Mutating a minibinder against a Mycobacterium ANTAR domain-containing protein

The target is an ANTAR domain-containing protein from Mycobacterium, possibly a single domain of it: MLDATDAVVGASGHYIDLTDVLEQGHRDNLDKTLPKLFEARAVIEQAKGALRLVYGMNEEQAFKLLQWRSQENNTKLRALANRLVAELDSLTEVTSALRTEFDHLIMTVHERVNHRS

The starting binder is: MSKKEELEMAKEIIEAIYIVQLIKIAIAKKSGASEEEVRALEADFAETKWAGQDVLDEMEKEAQ

A model of the two together, with the target as the first chain:
């Protein structure tokens, strides 16, 4: 059972299956709304990734940190995340230890893609 | 279609997405999923709620 909803939503284990909830005839509305939702989440996910690497926090903690800073400064969460991600390019050199660990990871992780999922 | 009509349609879609995720969480709890798995689903839902509200807030401004 493939439709535009299934094709748009799923890329990993985080996708939403909308076919069981939506009434027939909502496809045009879905095509307009889902991209907006994905765009809003995309920049947040990038900011969360950076926070997870730098602070070692999990996804829930990273999101809560962003929400806290957004609320404390009366700044839209999406705007905060956009600025954070944009400023990543300007950060100084990561520590040599972190770089060494990540170099090994990026050079070997493909060996584990099909290993006990 | 007017911007107010687009807003109302988006509300329906986003609410449906919330319902799907809530059902997934409920099923995971009843099927005995680990605490870690349930927390991950709840965190994903929290982010979806924020993203959905962000979209609706932006569309509401455009409709005024």
């Amino acid at each position: 059972m493939l439709d535009a909803t299934d094709a748009v939503v799923g890329a990993s284990g985080h996708y939403i299956d909308l076919t069981d909830v939506l009434e027939q005839g909502h496809r045009d509305n879905l095509d307009k709304t889902l991209p907006k939702l994905f765009e809003a989440r995309a920049v947040i996910e990038q900011a969360k990734g950076a926070l997870r690497l730098v602070y070692g926090m999990n996804e829930e903690q990273a999101f809560k940190l962003l929400q806290w800073r957004s609320q404390e400064n009366n700044t839209k969460l999406r705007a905060l995340a956009n600025r954070l991600v944009a400023e990543l390019d300007s950060l100084t050199e990561v520590t040599s230890a972190l770089r060494t660990e990540f170099d090994h990871l990026i050079m070997t992780v493909h060996e584990r893609v099909n290993h006990r999922s | 279609m007017s911007k107010k009509e687009e807003l109302e349609m988006a509300k329906e879609i986003i609410e449906a997405i919330y319902i799907v995720q809530l059902i997934k969480i409920a099923i995971a709890k009843k099927s005995g999923a680990s605490e870690e798995e349930v927390r991950a689903l709840e965190a994903d839902f929290a982010e979806t709620k924020w993203a959905g509200q962000d979209v609706l807030d932006e569309m509401e401004k455009e409709a005024q």

All structures here are predicted, and every change in binding comes from a computational assessment of those structures, not from measurement.

1. The binder mutation I17V improves the modelled interface over the starting design. Ile17, on the binder's first helix, only grazes target Leu34 and Leu37, whereas the smaller valine packs against Leu37. Binder Ile13 also gains contact with target Leu34, so trimming one carbon may let these hydrophobic surfaces settle together more closely. This variant becomes the baseline.

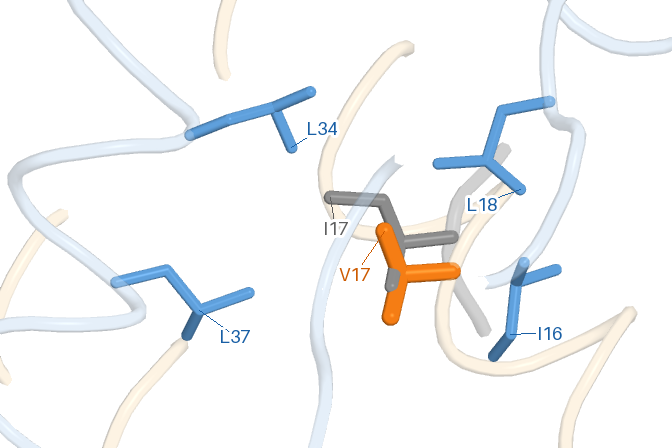
I17V with target Leu34 and Leu37, showing the old side chain in gray, the new one in orange and target residues in blue. In every panel, a dashed line is a polar contact in that particular model; a bond that most other predictions lack is treated as absent in the text.

2. With M1Q/I23N/K30R, the modelled interface improves. None of the original residues has a steady target contact. Afterwards, binder Gln1 brushes target Asn29, binder Asn23 brushes target Ala7 and Val8, and binder Arg30 stays unengaged. A backbone hydrogen bond between binder Glu6 and target Asn29 disappears. These contacts do not explain the gain, and no single mutation can take credit. All three carry forward.

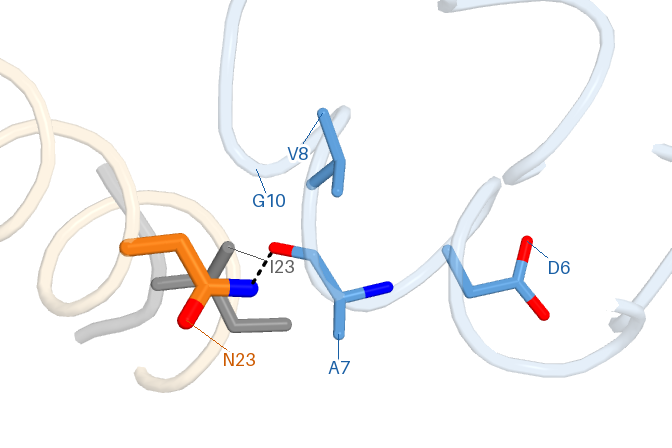
I23N with target Asp6, Ala7, Val8 and Gly10.

3. I13D/E47K/K61R makes the modelled interface deteriorate sharply. No reliable binding arrangement is predicted, so only the old contacts offer clues. Binder Ile13 rests on target Asn29, Leu30 and Thr33, binder Glu47 forms salt bridges with target Arg41 and Lys48, and binder Lys61 lies near target Lys76. Reversing the charge that faces Arg41 and Lys48 is a plausible cause, although the mutations cannot be separated.

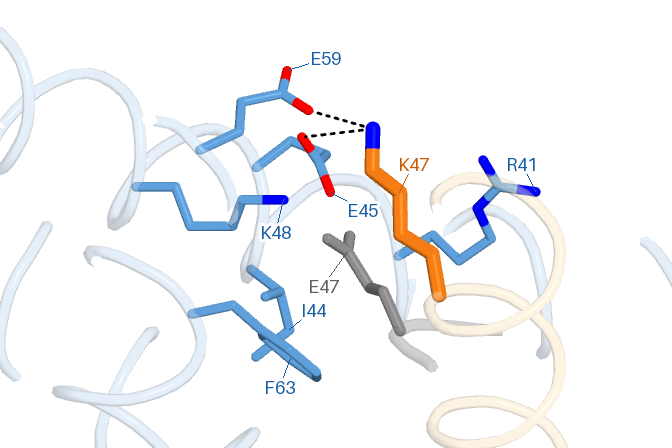
E47K with target Arg41, Glu45, Lys48 and Phe63.

4. A43I, on the binder's second helix, improves the modelled interface. Alanine touches target Glu60, while isoleucine also reaches Phe63, whose aromatic ring probably suits the larger hydrophobic group. The binder shifts: its Arg39, Ala46 and Thr48 gain packing against target Glu60, Phe63 and Leu37 respectively, and its Trp50 leaves target Ala40, Ile44 and Arg78. The benefit may therefore include this repositioning. A43I joins the baseline.

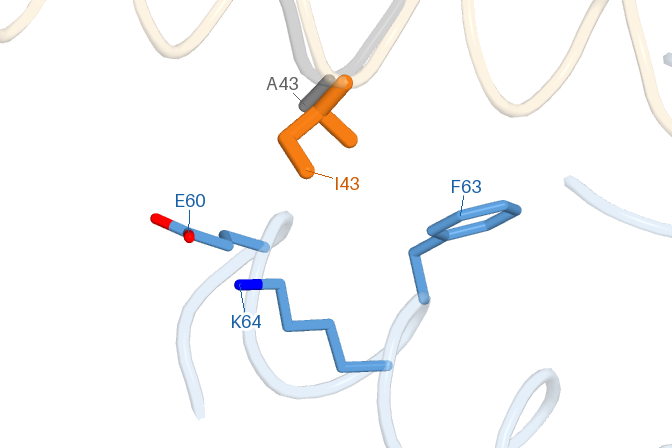
A43I with target Glu60, Phe63 and Lys64.

5. The modelled interface deteriorates with E47Q. Binder Glu47 packs among target Arg41, Ile44, Glu45 and Phe63 and pairs its charge with Arg41 and Lys48. Glutamine hydrogen-bonds to Glu45 and Lys48 and still touches Phe63, but cannot form salt bridges. Binder Asp54 also loses its hydrogen bond to the backbone of target Leu77. Since the side chains are nearly the same shape, the negative charge appears worth having, even beside the target's acidic Glu45.

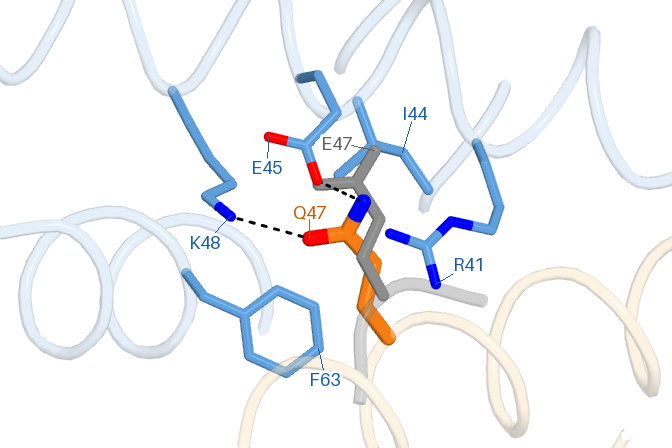
E47Q with target Arg41, Ile44, Glu45, Lys48 and Phe63.

6. Under I13T/N23K/E47R, the modelled interface deteriorates severely, and the binder cannot be placed with confidence. In the baseline, binder Ile13 lies against target Asn29, Leu30, Thr33 and Leu34, while binder Asn23 has no steady partner. An arginine replacing binder Glu47 would be expected to repel target Arg41 and Lys48, though the other mutations may contribute.

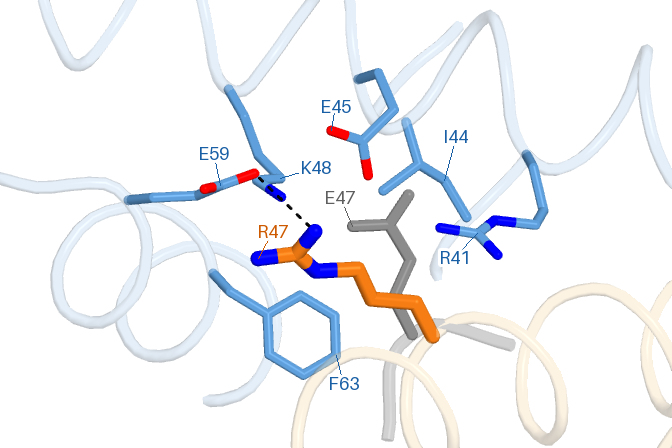
E47R with target Arg41, Glu45, Lys48 and Glu59.

7. E47D causes a large deterioration of the modelled interface. Aspartate keeps the salt bridges to target Arg41 and Lys48 and the contact with Phe63, but gives up packing against Arg41, Ile44 and Glu45. Its charge now lies near target Glu59 as well as Glu45. Other contacts go too, including that of binder Ile43 with target Phe63. Charge alone is evidently insufficient, and glutamate's extra carbon probably supplies useful reach and packing.

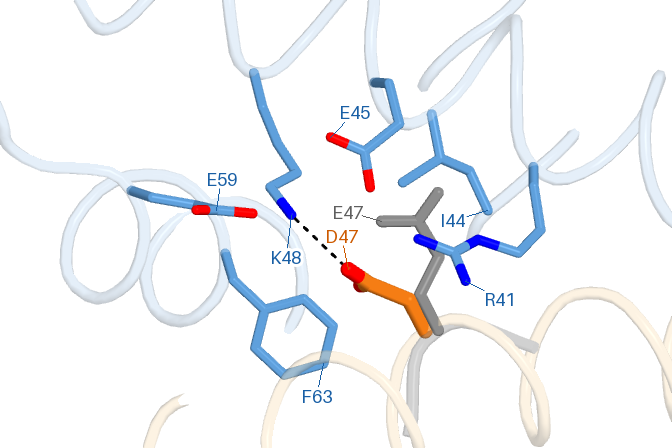
E47D with target Arg41, Glu45, Lys48, Glu59 and Phe63.

8. With D54Q, the modelled interface deteriorates. Binder Asp54, further along the second helix, sits against target Lys76 and Arg78 and hydrogen-bonds to the backbone of Leu77 and Arg78. Glutamine retains only the interactions with Arg78. A short, acidic side chain seems to suit this positively charged stretch better than a longer neutral one, and the baseline keeps its aspartate.

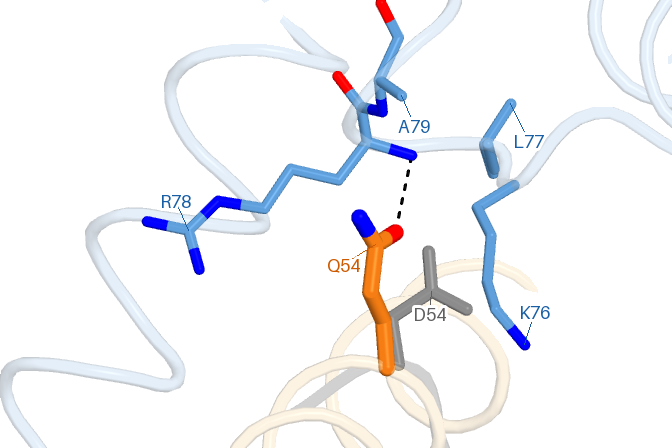
D54Q with target Lys76, Leu77, Arg78 and Ala79.

9. The modelled interface deteriorates markedly with E47Y. Tyrosine packs against target Arg41, Ile44, Lys48 and Phe63, but glutamate's salt bridges are gone. Binder Thr48 also loses target Leu37, and binder Asp54 loses its contacts with target Lys76 and Leu77. The ring apparently cannot make up for the missing charge, and its bulk may disturb the seating of the helix.

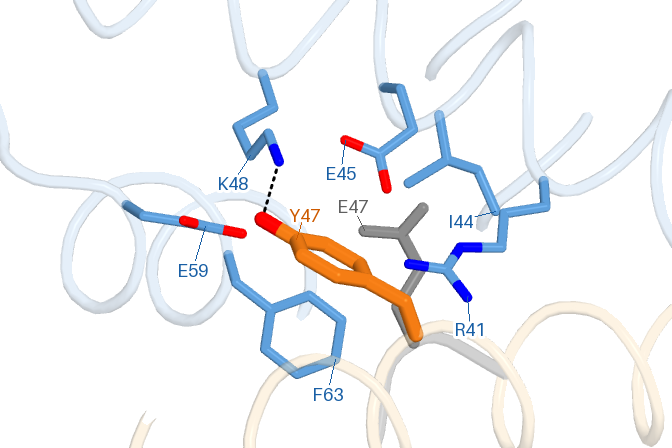
E47Y with target Arg41, Ile44, Lys48 and Phe63.

10. E12K/V17L/E47I makes the modelled interface deteriorate. Binder position 12 has no steady contact before or after, and binder Leu17 only skims target Leu34 and Leu37, losing valine's packing against Leu37. Binder Ile47 touches target Arg41, Lys48 and Phe63 without any charge pairing. Among other shifts, binder Asp54 trades packing against target Lys76 for a salt bridge with Arg78. Losing glutamate's salt bridges is a likely cost, but V17L may share the blame.

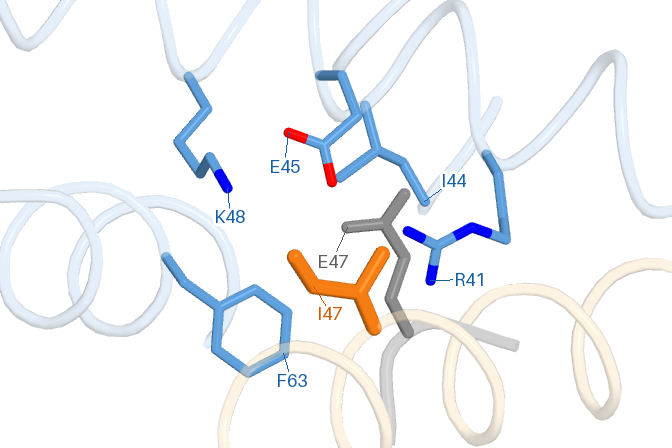
E47I with target Arg41, Ile44, Lys48 and Phe63.

11. E12L leaves the modelled interface essentially unchanged. Neither glutamate nor leucine at this first-helix position holds a steady contact, so the added hydrophobic surface presumably has nothing to pack against. The baseline keeps Glu12.

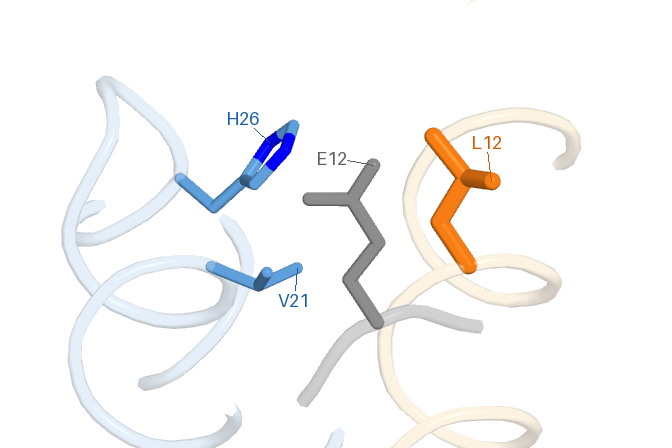
E12L with target Val21 and His26.

12. For N23V/E47Q/D54M, the modelled interface deteriorates greatly, and no trustworthy complex emerges. Binder Asn23 has no steady contact to lose. The other mutations remove the acids facing target Arg41 and Lys48 at one site and Lys76 and Arg78 at the other. E47Q is already unfavorable alone, and neutralizing binder position 54 as well may compound the damage.

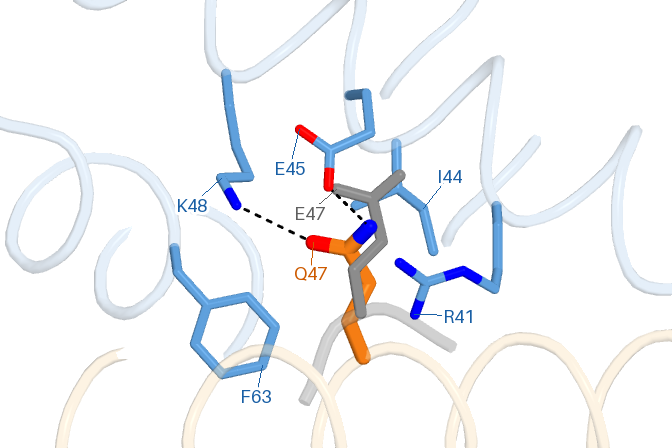
E47Q with target Arg41, Glu45, Lys48 and Phe63.

13. With W50E, the modelled interface improves. Binder Trp50, on the second helix, lies against target Gln67, Gln71 and Leu77. Glutamate keeps the Leu77 contact and makes a hydrogen bond to Gln67. The gain comes even though binder Thr48 loses target Leu37 and binder Asp54 loses its hydrogen bonds to the target backbone, so those bonds seem dispensable here. A smaller polar side chain may fit this partly polar surface better than an indole ring. W50E enters the baseline.

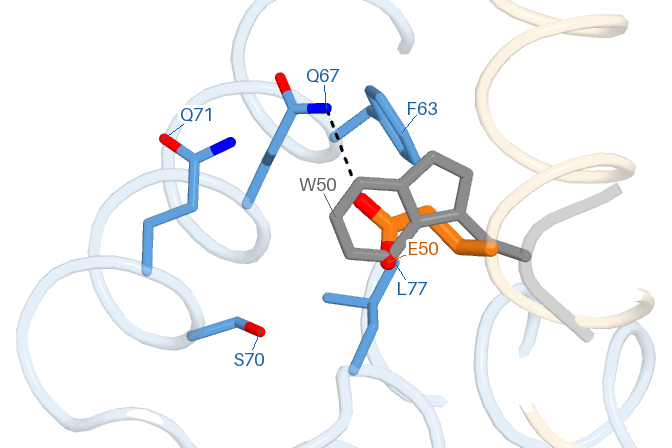
W50E with target Gln67, Gln71 and Leu77.

14. E47F brings a steep deterioration of the modelled interface. Phenylalanine packs against the same target residues as glutamate, namely Arg41, Ile44, Glu45 and Phe63, but forms no salt bridge to Arg41 or Lys48. As with tyrosine, aromatic packing seems a poor substitute for a well-placed carboxylate.

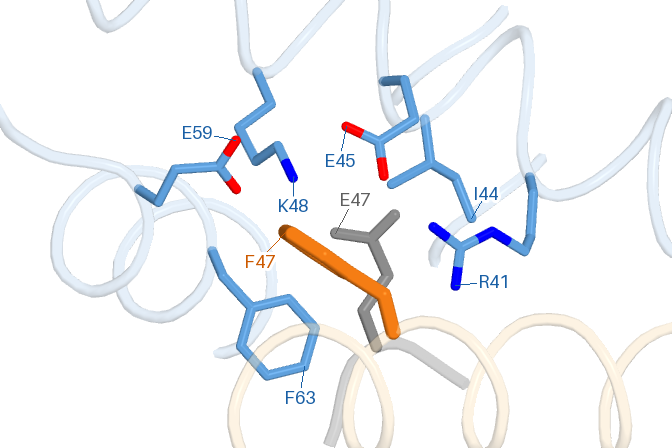
E47F with target Arg41, Ile44, Glu45, Lys48 and Phe63.

15. The modelled interface deteriorates with G52A/V55I/E58K, all on the second helix. Binder position 52 only grazes target Leu37 either way, and binder Ile55 adds Leu37 to valine's contact with target Lys36. At binder position 58, a salt bridge with target Arg78 gives way to neighboring positive charges. That reversal is the likeliest cause, though it is not isolated and packing shifts elsewhere too, with binder Ala10 and Asp54 losing target Thr33 and Arg78 respectively.

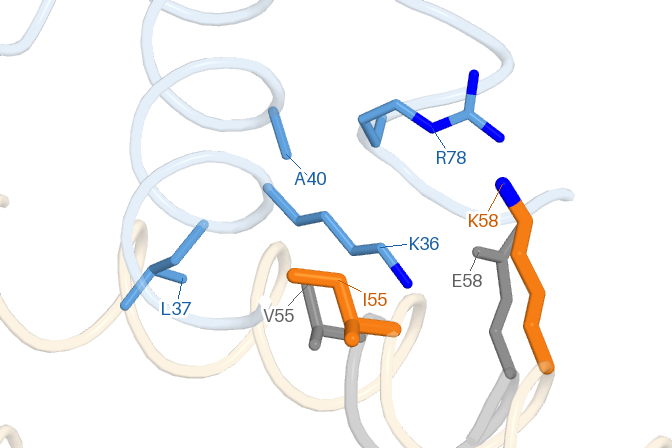
V55I/E58K with target Lys36, Leu37, Ala40 and Arg78.

16. After Q53E, the modelled interface stays about the same. Binder Gln53 has no steady partner, and glutamate makes only glancing contact with target Lys76. The charges are complementary, but no salt bridge forms, which may be why the extra acid brings no benefit. The mutation is not kept.

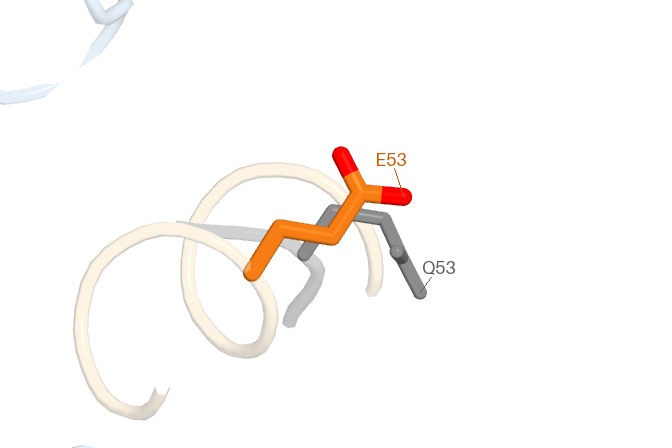
Q53E, with no target residue near enough to be drawn.

17. I13Q makes no appreciable difference to the modelled interface. Glutamine keeps isoleucine's packing against target Asn29 and Leu30 while losing Thr33 and Leu34. This position thus tolerates at least one polar residue, which cautions against blaming it for variants 3 and 6, although aspartate and threonine could behave differently. The baseline retains Ile13.

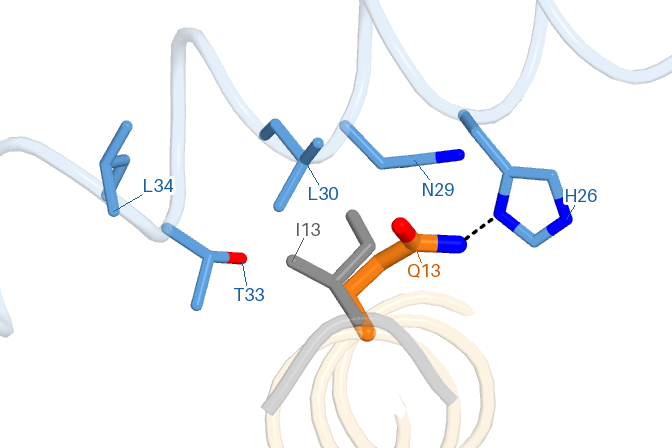
I13Q with target Asn29, Leu30, Thr33 and Leu34.

18. With E6N/T48Q/A51L, the modelled interface deteriorates drastically, leaving no dependable placement of the binder. In the baseline, binder Glu6 forms a salt bridge with target Lys32, binder Thr48 hydrogen-bonds to target Arg41, and binder Ala51 fits against target Ala40 and Arg41. The larger side chains may crowd the Arg41 region while asparagine removes a charge pair, but their separate effects are unknown.

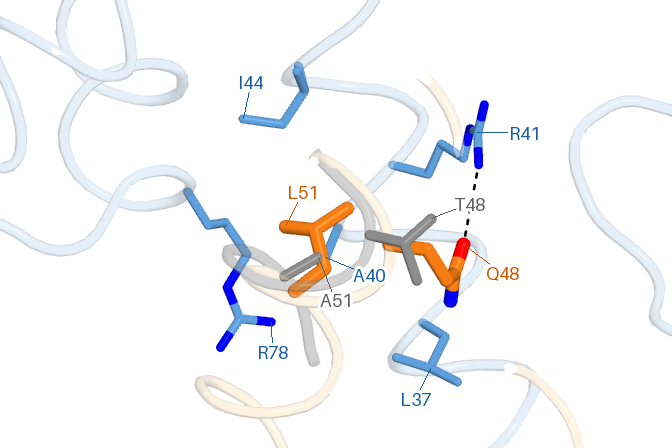
T48Q/A51L with target Leu37, Ala40, Arg41 and Ile44.

The best design overall is variant 13, which carries M1Q/I17V/I23N/K30R/A43I/W50E. Its modelled interface is greatly improved over the start and is predicted with confidence.

Its sequence is: QSKKEELEMAKEIIEAVYIVQLNKIAIAKRSGASEEEVRALEIDFAETKEAGQDVLDEMEKEAQ

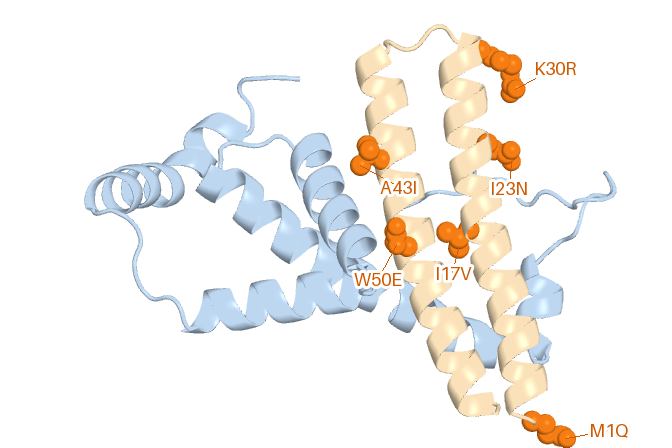
The whole final complex, with the target in pale blue, the binder in pale orange and the side chains that differ from the start as orange spheres.

Against this target, the predictions favor an acidic second helix facing the target's basic residues. The clearest requirement is glutamate at binder position 47, which pairs with target Arg41 and Lys48 while packing against Ile44 and Phe63. Binder Asp44 and Thr48 also engage target Arg41, and binder Asp54, Asp57 and Glu58 meet the target's Lys76 and Arg78 patch. Of these supporting residues, only Asp54 is tested alone, and it fares better than glutamine.

Around those charges, the predictions favor isoleucine over alanine at binder position 43 against target Phe63, valine over isoleucine at binder position 17 against target Leu37, and glutamate over tryptophan at binder position 50 beside target Gln67. Binder positions 12, 13 and 53 tolerate the single mutations tried.

The main thing to avoid is replacing binder Glu47, whether with a shorter acid, an amide or an aromatic ring. On the weaker evidence of combined mutations, the predictions also discourage positive charges at binder positions 47 and 58 and larger side chains at binder positions 48 and 51.